# Reading a nanobody interface on a DUF736 protein

The target is a DUF736 domain-containing protein from Alphaproteobacteria, possibly one domain of it: MSTIGIFTANADGSFTGDIDTLALKLKKVQIRPVADKASDNHPDYRITCGKANLGAAWLKTSKEGKVYRSVRLDDPSFGRPIDAILIEMDKVETMIWSRSNGSRED

The starting binder is a nanobody of 118 residues: QVKLEESGGGLVQAGGSLRLSCAASGSTSNILEIGWFRQAPGKEREFVADIFIVLGKPYYADSVKGRFTIYRDNYKNTVYLQMNSLKPEDTAVYYCNAVLFPGGSDYWGQGTQVTVSS

Here is the predicted structure of the unmutated complex.
């Protein structure tokens, strides 16, 4: 429901962009492919900001056939991990977040 | 782990309606997509309808567009499939499917039978 970042897809398969929320202002965030995946559950991408490891992403295809990335951001300064998607909207790679209403918070 | 339980199937005359329910329990806060597939006897399982939770957008197979509506209850972890103008070709076992953050693991229900008589 909320756009939290705008990214540019690079020729090498990586993405570069900014994350901008009320409390989180990150410039030049890098989403880079991981070589030599050990298993299907292993991330397809690592996410960094400068030298800080910010999280991971997984390459997915939606049921309608649209390619996107499932994103998890986690840092000691966060109260909990941030789950989002990175998806092309109007020809722009957009990181989108929405509040979960599940019965359990893990 | 997420558990999915389908209900609402049954026998109905062609042109009739049914509403299927999929109740999700367990670690449900991380659901990325949830929806319905169906499998008729002797056929492969096929996509019916899906909700992409982050976008709040429903998606439908062409064969059900305009007849079926998928929606969820924001207060419960339950997804509904309203099936109108049912045809004998809609006869199948209907399965609920959920995909979870972060890695996108799939979870399936046991299925509920829908039989449409002509």

The site spans target strands carrying Lys60, Ser62, Tyr68, Ser70, Asp83, Ile85 and Ile96, and loops carrying Asp40, Asn41, Lys63, Glu64 and Ser100. The nanobody meets it with its three binding loops, CDR1 to CDR3, and with framework residues Phe37 and Phe47. Numbering runs sequentially along each chain, without an antibody scheme.

All structures and changes in binding here are computed, and no experiment has confirmed them. Each variant is built on and compared with the incumbent, the best design so far.

## 1. Asp106→Glu

The binder's Asp106, in CDR3, forms a salt bridge with the target's Lys63. What happens when this acid grows by one carbon?

Result: The calculation has no real preference, so the incumbent stays. Glu106 keeps the salt bridge while the pose shifts, trading some contacts elsewhere. The flexible lysine can probably meet an acid of either length.

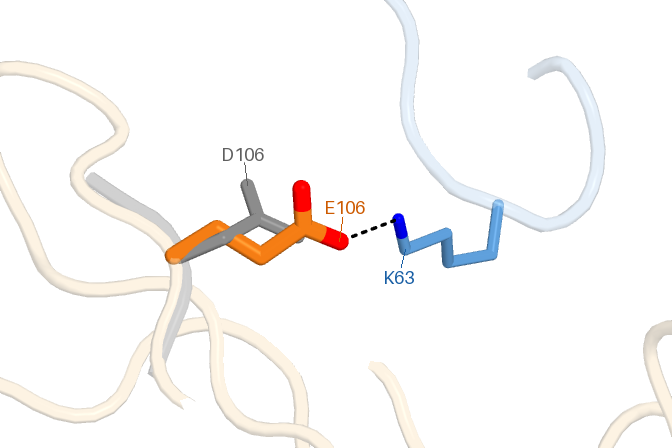
Asp106→Glu beside target Lys63, with the old binder laid onto the new pose; in close-ups the old side chain is gray, the new one orange and target residues blue. These views use one predicted model apiece and draw its polar contacts as dashes; a bond that most other predictions lack is treated as absent in the text.

## 2. Glu33→His

In the binder's CDR1, Glu33 rests against target Ser62 and hydrogen-bonds to Tyr68 and the backbone of Lys63. Can histidine take over?

Result: The replacement is expected to hurt badly, and the variant has no reliable pose. Histidine can form hydrogen bonds, but its mostly neutral ring probably cannot reproduce the reach and geometry of the carboxylate.

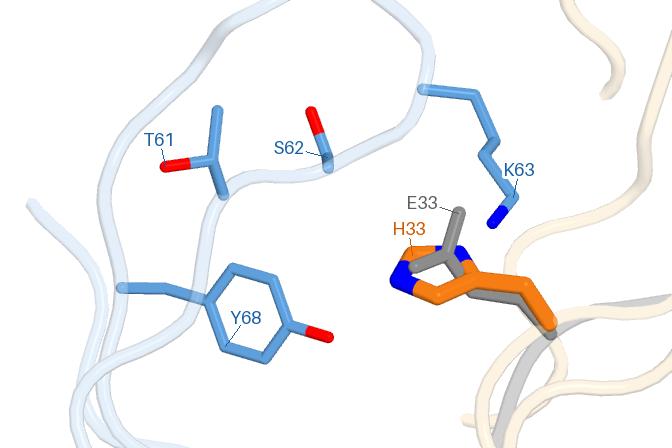
Glu33→His with target Thr61, Ser62, Lys63 and Tyr68, the variant laid onto the earlier pose.

## 3. Asp106→Ser

Serine is small, polar and uncharged. How does it fare in place of the binder's Asp106, the salt-bridge partner of target Lys63?

Result: The calculation disfavors it and cannot place the binder with confidence. Since glutamate is tolerated, the missing negative charge is the likely cause.

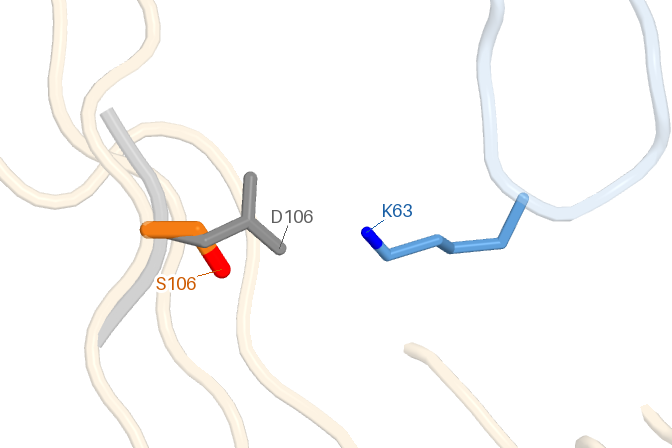
Asp106→Ser near target Lys63, the variant laid onto the earlier pose.

## 4. Glu33→Ala

Alanine cuts the binder's Glu33 back to a methyl group. What follows for a position that touches target Ser62, Lys63 and Tyr68?

Result: This variant is strongly disfavored by the calculation, and its pose is uncertain. Alanine adds no bulk, so crowding is an unlikely explanation. Together with histidine, it suggests that the glutamate's hydrogen bonds help seat the binder.

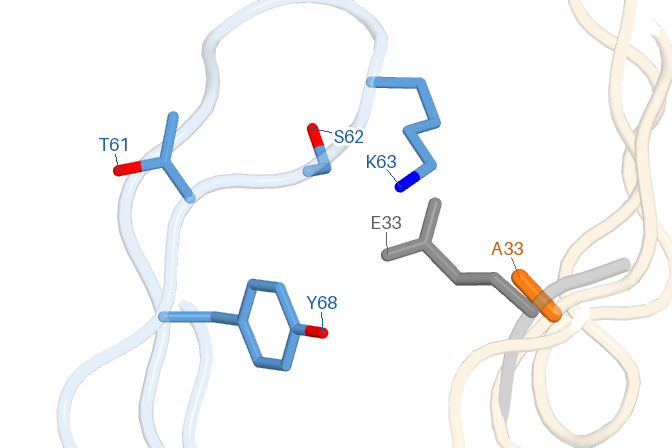
Glu33→Ala with target Thr61, Ser62, Lys63 and Tyr68, the variant laid onto the earlier pose.

## 5. Leu32→Phe

The binder's Leu32, in CDR1, lies against target Tyr68. Would an aromatic ring suit that neighbor?

Result: Phenylalanine is expected to hurt considerably, and no dependable pose emerges. Aromatic rings often pair well, but this one may be too large or rigid for the space that leucine fills.

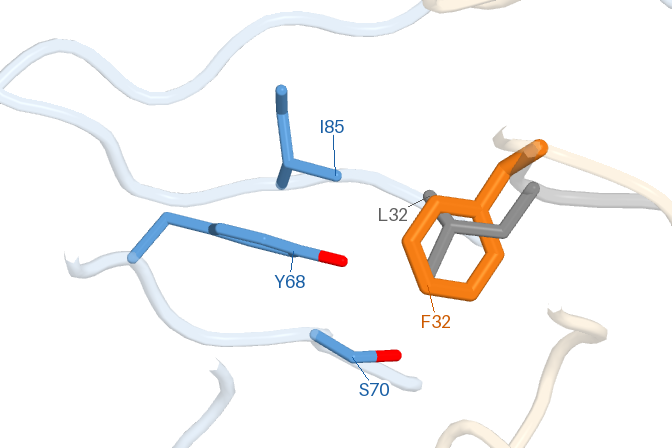
Leu32→Phe with target Tyr68, Ser70 and Ile85.

## 6. Gly26→Thr, Asn30→Leu, Leu55→Thr and Tyr59→Ser

In the binder's CDR1, Gly26 has no regular partner and Asn30 grazes target Arg72 and Asp83. In CDR2, Leu55 packs against target Ile85 and Ile96, and Tyr59 against Glu64. What do these replacements do together?

Result: They are expected to make little difference, and none is kept. Thr26 meets target Gly102, Leu30 meets Asp83, and Ser59 hydrogen-bonds to Glu64, while Thr55 only brushes Met1 and the isoleucines. New contacts may offset the lost hydrophobic packing, though the effects cannot be separated.

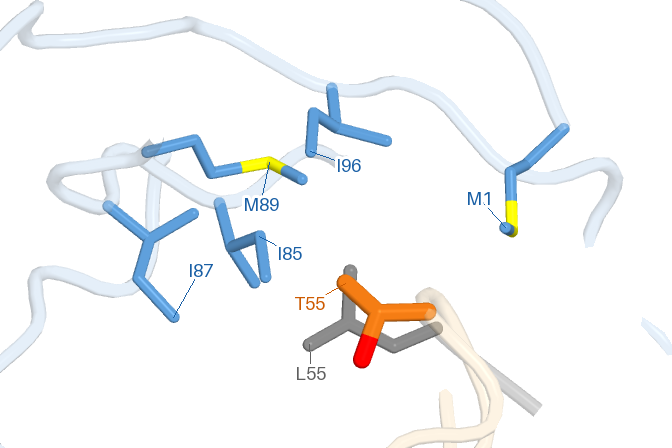
Leu55→Thr with target Met1, Ile85, Ile87, Met89 and Ile96.

## 7. Tyr59→Asn

The binder's Tyr59 leans on target Glu64. How does a shorter amide side chain do there?

Result: The calculation disfavors asparagine and leaves the pose unresolved. Lost packing may contribute, but serine is tolerated in variant 6, albeit with other replacements, so a ring is not clearly required.

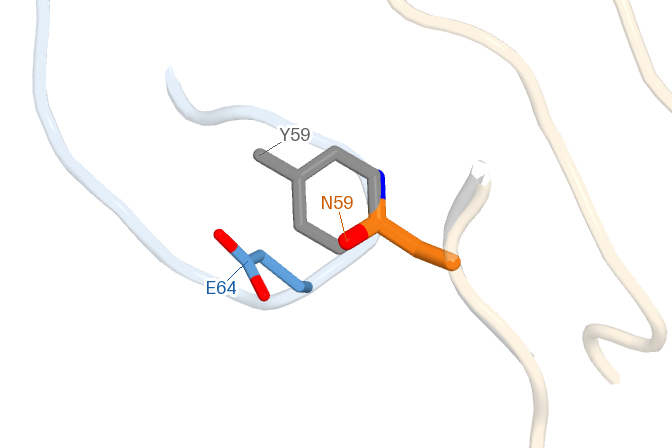
Tyr59→Asn near target Glu64, the variant laid onto the earlier pose.

## 8. Ile53→Val

Ile53, in the binder's CDR2, has no lasting contact with the target. Does removing one carbon matter?

Result: The replacement is strongly favored by the calculation, and Val53 enters the incumbent. It has no lasting contact either, but the pose shifts and binder Phe52 now reaches target Ile87. The loop may settle differently, though the contacts hardly explain so large a gain.

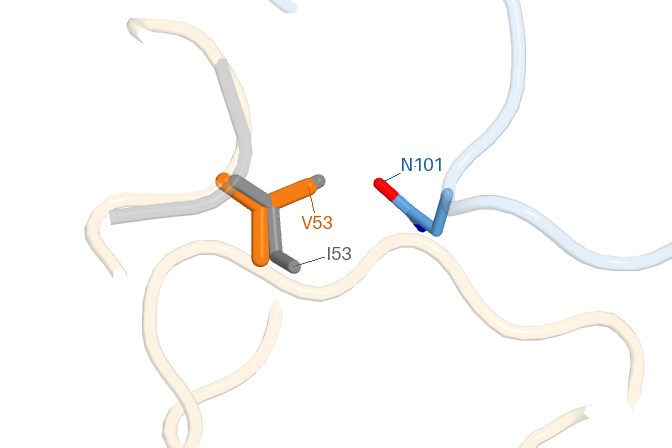
Ile53→Val with target Asn101.

## 9. Ser105→Gln

The binder's Ser105, in CDR3, also lacks a consistent target partner. What does a longer polar side chain bring?

Result: Glutamine is expected to help and is carried forward. It makes no consistent target contact in this model, so the interface offers no clear reason.

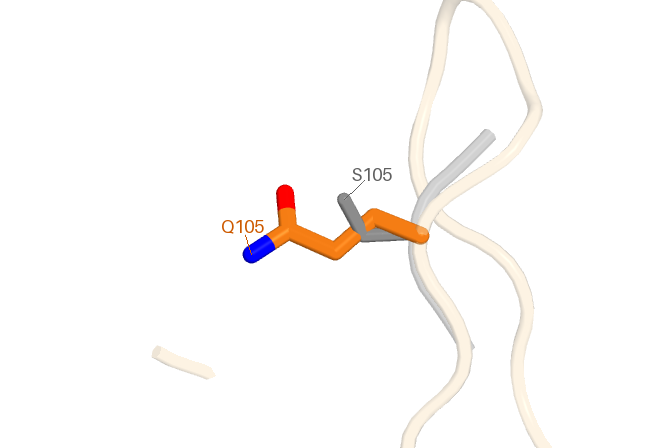
Ser105→Gln, with the old binder laid onto the new pose and no target residue close enough to draw.

## 10. Pro102→Gly

In the incumbent, CDR3 residue Pro102 touches target Asp83 and hydrogen-bonds through its backbone to Ser70. What happens when the most constrained residue becomes the most flexible?

Result: The calculation favors glycine, which joins the incumbent. In a shifted pose, the Gly102 backbone bonds to target Lys60 as well as Ser70. Binder Glu33 regains its bond to Tyr68, and binder Asp50 no longer sits near the like-charged Glu64. Extra freedom probably lets CDR3 fit the target strands more closely.

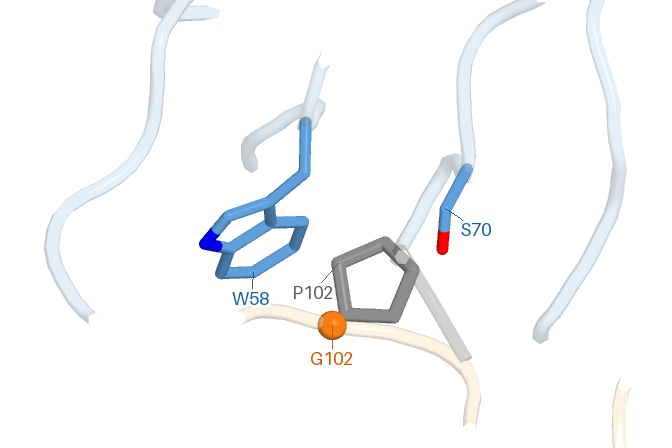
Pro102→Gly with target Trp58 and Ser70, the old binder laid onto the new pose.

## 11. Gly104→Ser

Further along the binder's CDR3, the backbone of Gly104 now hydrogen-bonds to target Asn41. How does a small side chain affect it?

Result: Serine is expected to hurt. The Asn41 bond disappears and Ser104 merely skims target Lys60, although binder Leu32 and Phe101 gain contact with Ser70. The loop may need a backbone shape that glycine adopts more easily.

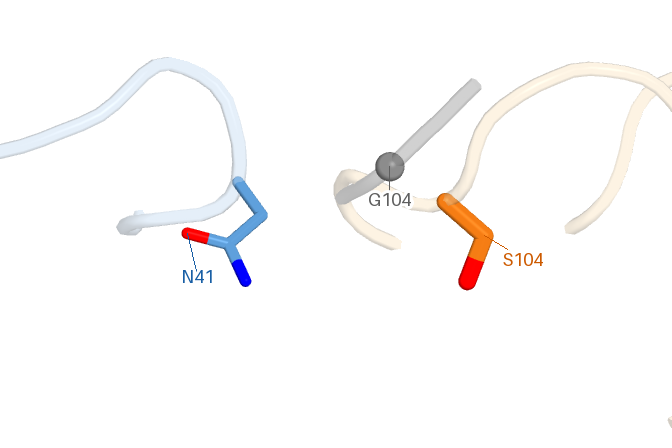
Gly104→Ser with target Asn41.

## 12. Ser29→Asp, Asn30→Ser, Pro58→Leu and Phe101→Tyr

In the binder's CDR1, Ser29 lightly touches target Ser100, Gly102 and Ser103, and Asn30 grazes Arg72 and Asp83. Pro58 in CDR2 has no regular partner, while Phe101 in CDR3 lies on target Asp83 and Ala84. How does this combination fare?

Result: The set is favored by the calculation, and all four replacements are kept. Asp29 settles against target Ser100, Ser30 brushes Asp83, Leu58 stays clear, and Tyr101 preserves the ring's contacts. Binder Asp106 regains its salt bridge to Lys63, while Phe52 trades Ile87 for Ser62. No single replacement can take the credit.

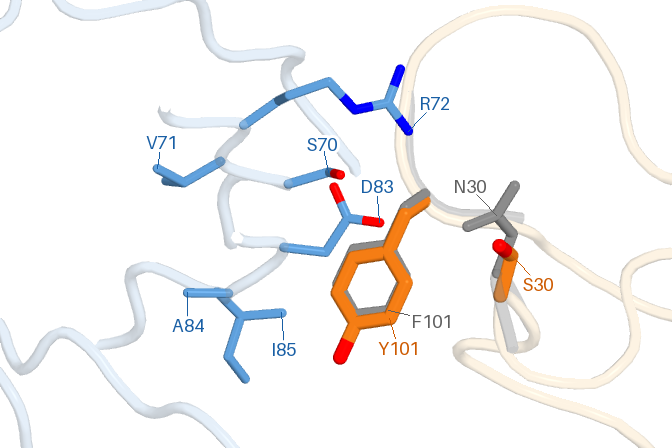
Phe101→Tyr and Asn30→Ser with target Ser70, Val71, Arg72, Asp83, Ala84 and Ile85.

## 13. Asp106→Tyr

The binder's Asp106 again pairs with target Lys63. Aromatic rings can also attract lysine, so can tyrosine serve?

Result: The calculation disfavors the exchange. Tyr106 makes only glancing contact with target Lys60, and binder Asp50 forms a salt bridge with Lys63 instead. That apparently falls short, consistent with a preference for an acid at 106.

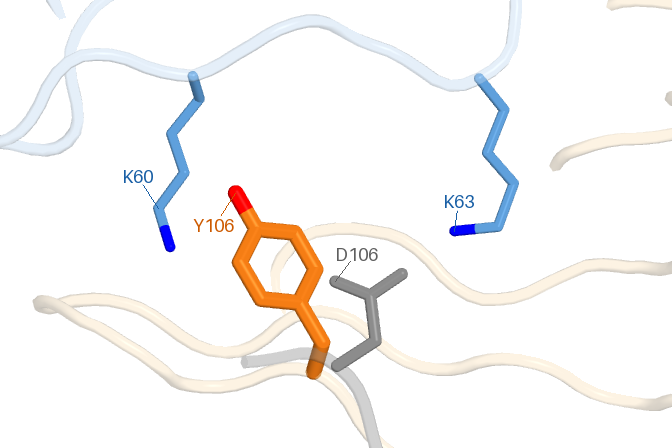
Asp106→Tyr with target Lys60 and Lys63.

## 14. Gln105→His

In the current incumbent, binder Gln105 hydrogen-bonds to target Asp40. What does histidine make of this position?

Result: It is expected to hurt. His105 loses that bond and barely reaches target Asn41. Binder Glu33 also trades its Ser62 contact and its bond to the Lys63 backbone for a salt bridge with that lysine. Glutamine's longer, flexible arm probably reaches Asp40 more readily.

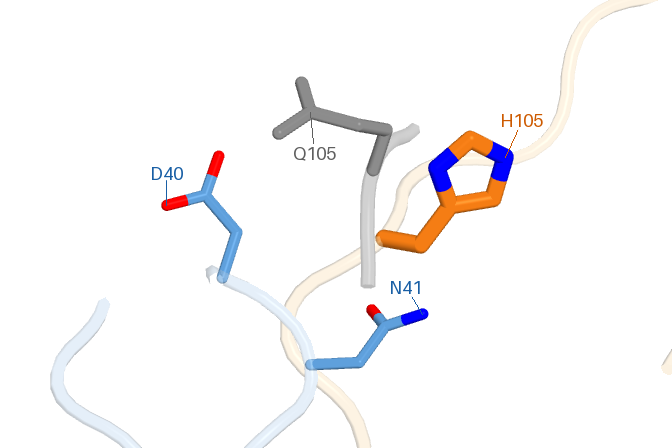
Gln105→His with target Asp40 and Asn41.

## 15. Thr28→Asn, Leu32→Phe, Phe52→Met and Val54→Leu

In the binder's CDR1, Thr28 has no steady partner and Leu32 contacts target Tyr68. In CDR2, Phe52 packs against target Ser62, Tyr68 and Ile85, and Val54 against Ile85, Trp97 and Ser98. What comes of reshaping this largely hydrophobic surface?

Result: The calculation strongly disfavors the variant and finds no trustworthy pose. Phe32 is a plausible cause, given its effect alone in variant 5, but the other replacements may contribute.

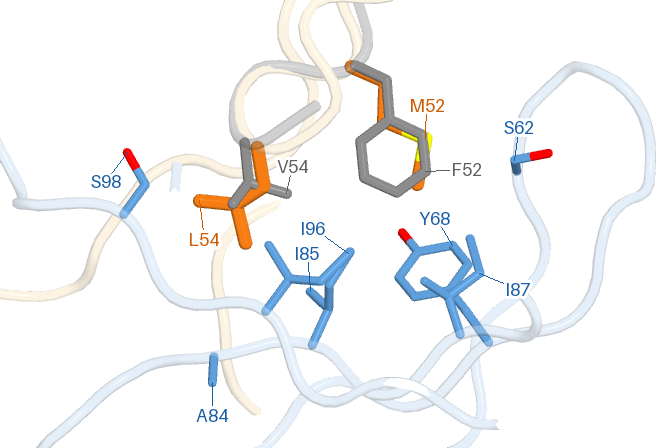
Val54→Leu and Phe52→Met with target Ser62, Tyr68, Ala84, Ile85, Ile87, Ile96 and Ser98.

## 16. Leu32→Ser, Glu33→Ala, Phe52→Met and Tyr59→Val

Binder Leu32, Glu33 and Phe52 all meet target Tyr68, with Glu33 also holding Ser62 and Lys63, and Phe52 touching Ser62 and Ile85. Binder Tyr59 lies against Lys63 and Glu64. What if all four become smaller?

Result: Together they are expected to hurt. Ser32 scarcely touches Tyr68, Ala33 loses its partners, Met52 keeps only Tyr68, and Val59 only Glu64. Binder Asp50 takes over the Lys63 salt bridge from Asp106. The thinner interface probably explains the decline, without singling out one replacement.

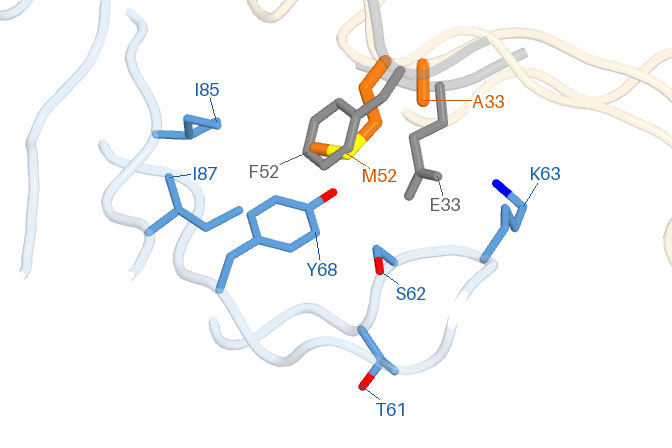
Phe52→Met and Glu33→Ala with target Thr61, Ser62, Lys63, Tyr68, Ile85 and Ile87.

## 17. Thr28→Asn

The binder's Thr28, in CDR1, makes no sustained target contact. What does asparagine do there on its own?

Result: The calculation rates it about level, and the incumbent stands. Asn28 likewise stays off the target. Binder Leu55 picks up target Met1, while binder Leu100 loses a backbone bond to Lys60. This replacement is therefore unlikely to explain variant 15.

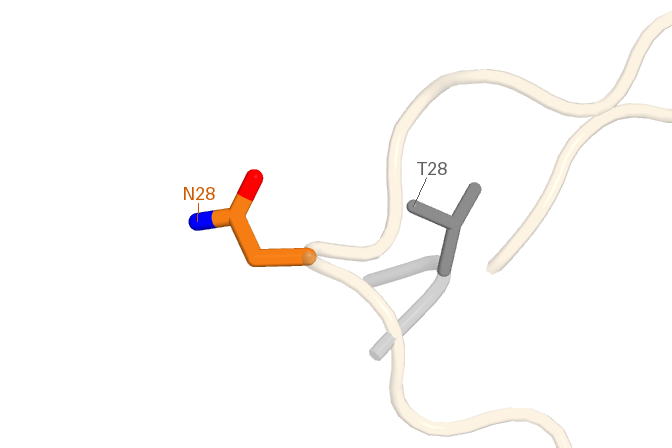
Thr28→Asn, with the old binder laid onto the new pose and no target residue close enough to draw.

## What this target wants

The best design is variant 12: QVKLEESGGGLVQAGGSLRLSCAASGSTDSILEIGWFRQAPGKEREFVADIFVVLGKLYYADSVKGRFTIYRDNYKNTVYLQMNSLKPEDTAVYYCNAVLYGGGQDYWGQGTQVTVSS

It carries Ser29→Asp, Asn30→Ser, Ile53→Val, Pro58→Leu, Phe101→Tyr, Pro102→Gly and Ser105→Gln. The calculation strongly favors it over the start and models its interface with confidence.

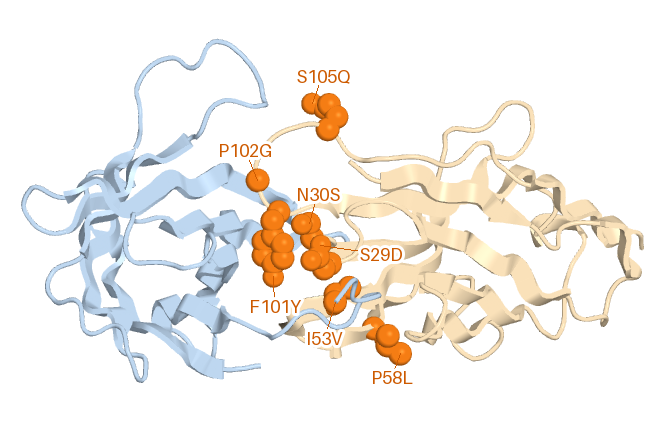
The final complex, with the target pale blue, the binder pale orange and side chains that differ from the start as orange spheres.

The predictions favor a binder that surrounds target Lys63, with glutamate at 33 bonding to its backbone and to Tyr68, and an acid at 106 pairing with its charge. Binder Phe37, Phe47, Asp50, Tyr59 and Asn97 complete that setting. Around target Tyr68, Ile85 and Ile96, the best model uses hydrophobic Leu32, Phe52, Val54 and Leu55, though of these only Leu32 is varied alone. Valine is preferred to isoleucine at 53, probably for indirect reasons.

In CDR3, the predictions favor glycine at 102 and 104, where the backbone bonds to target Lys60, Ser70, Asp40 and Asn41, and glutamine at 105 within reach of Asp40. A ring at 101 covers target Asp83 and Ala84. They argue against phenylalanine at 32, asparagine at 59, serine at 104, histidine at 105, and giving up the acid at either 33 or 106.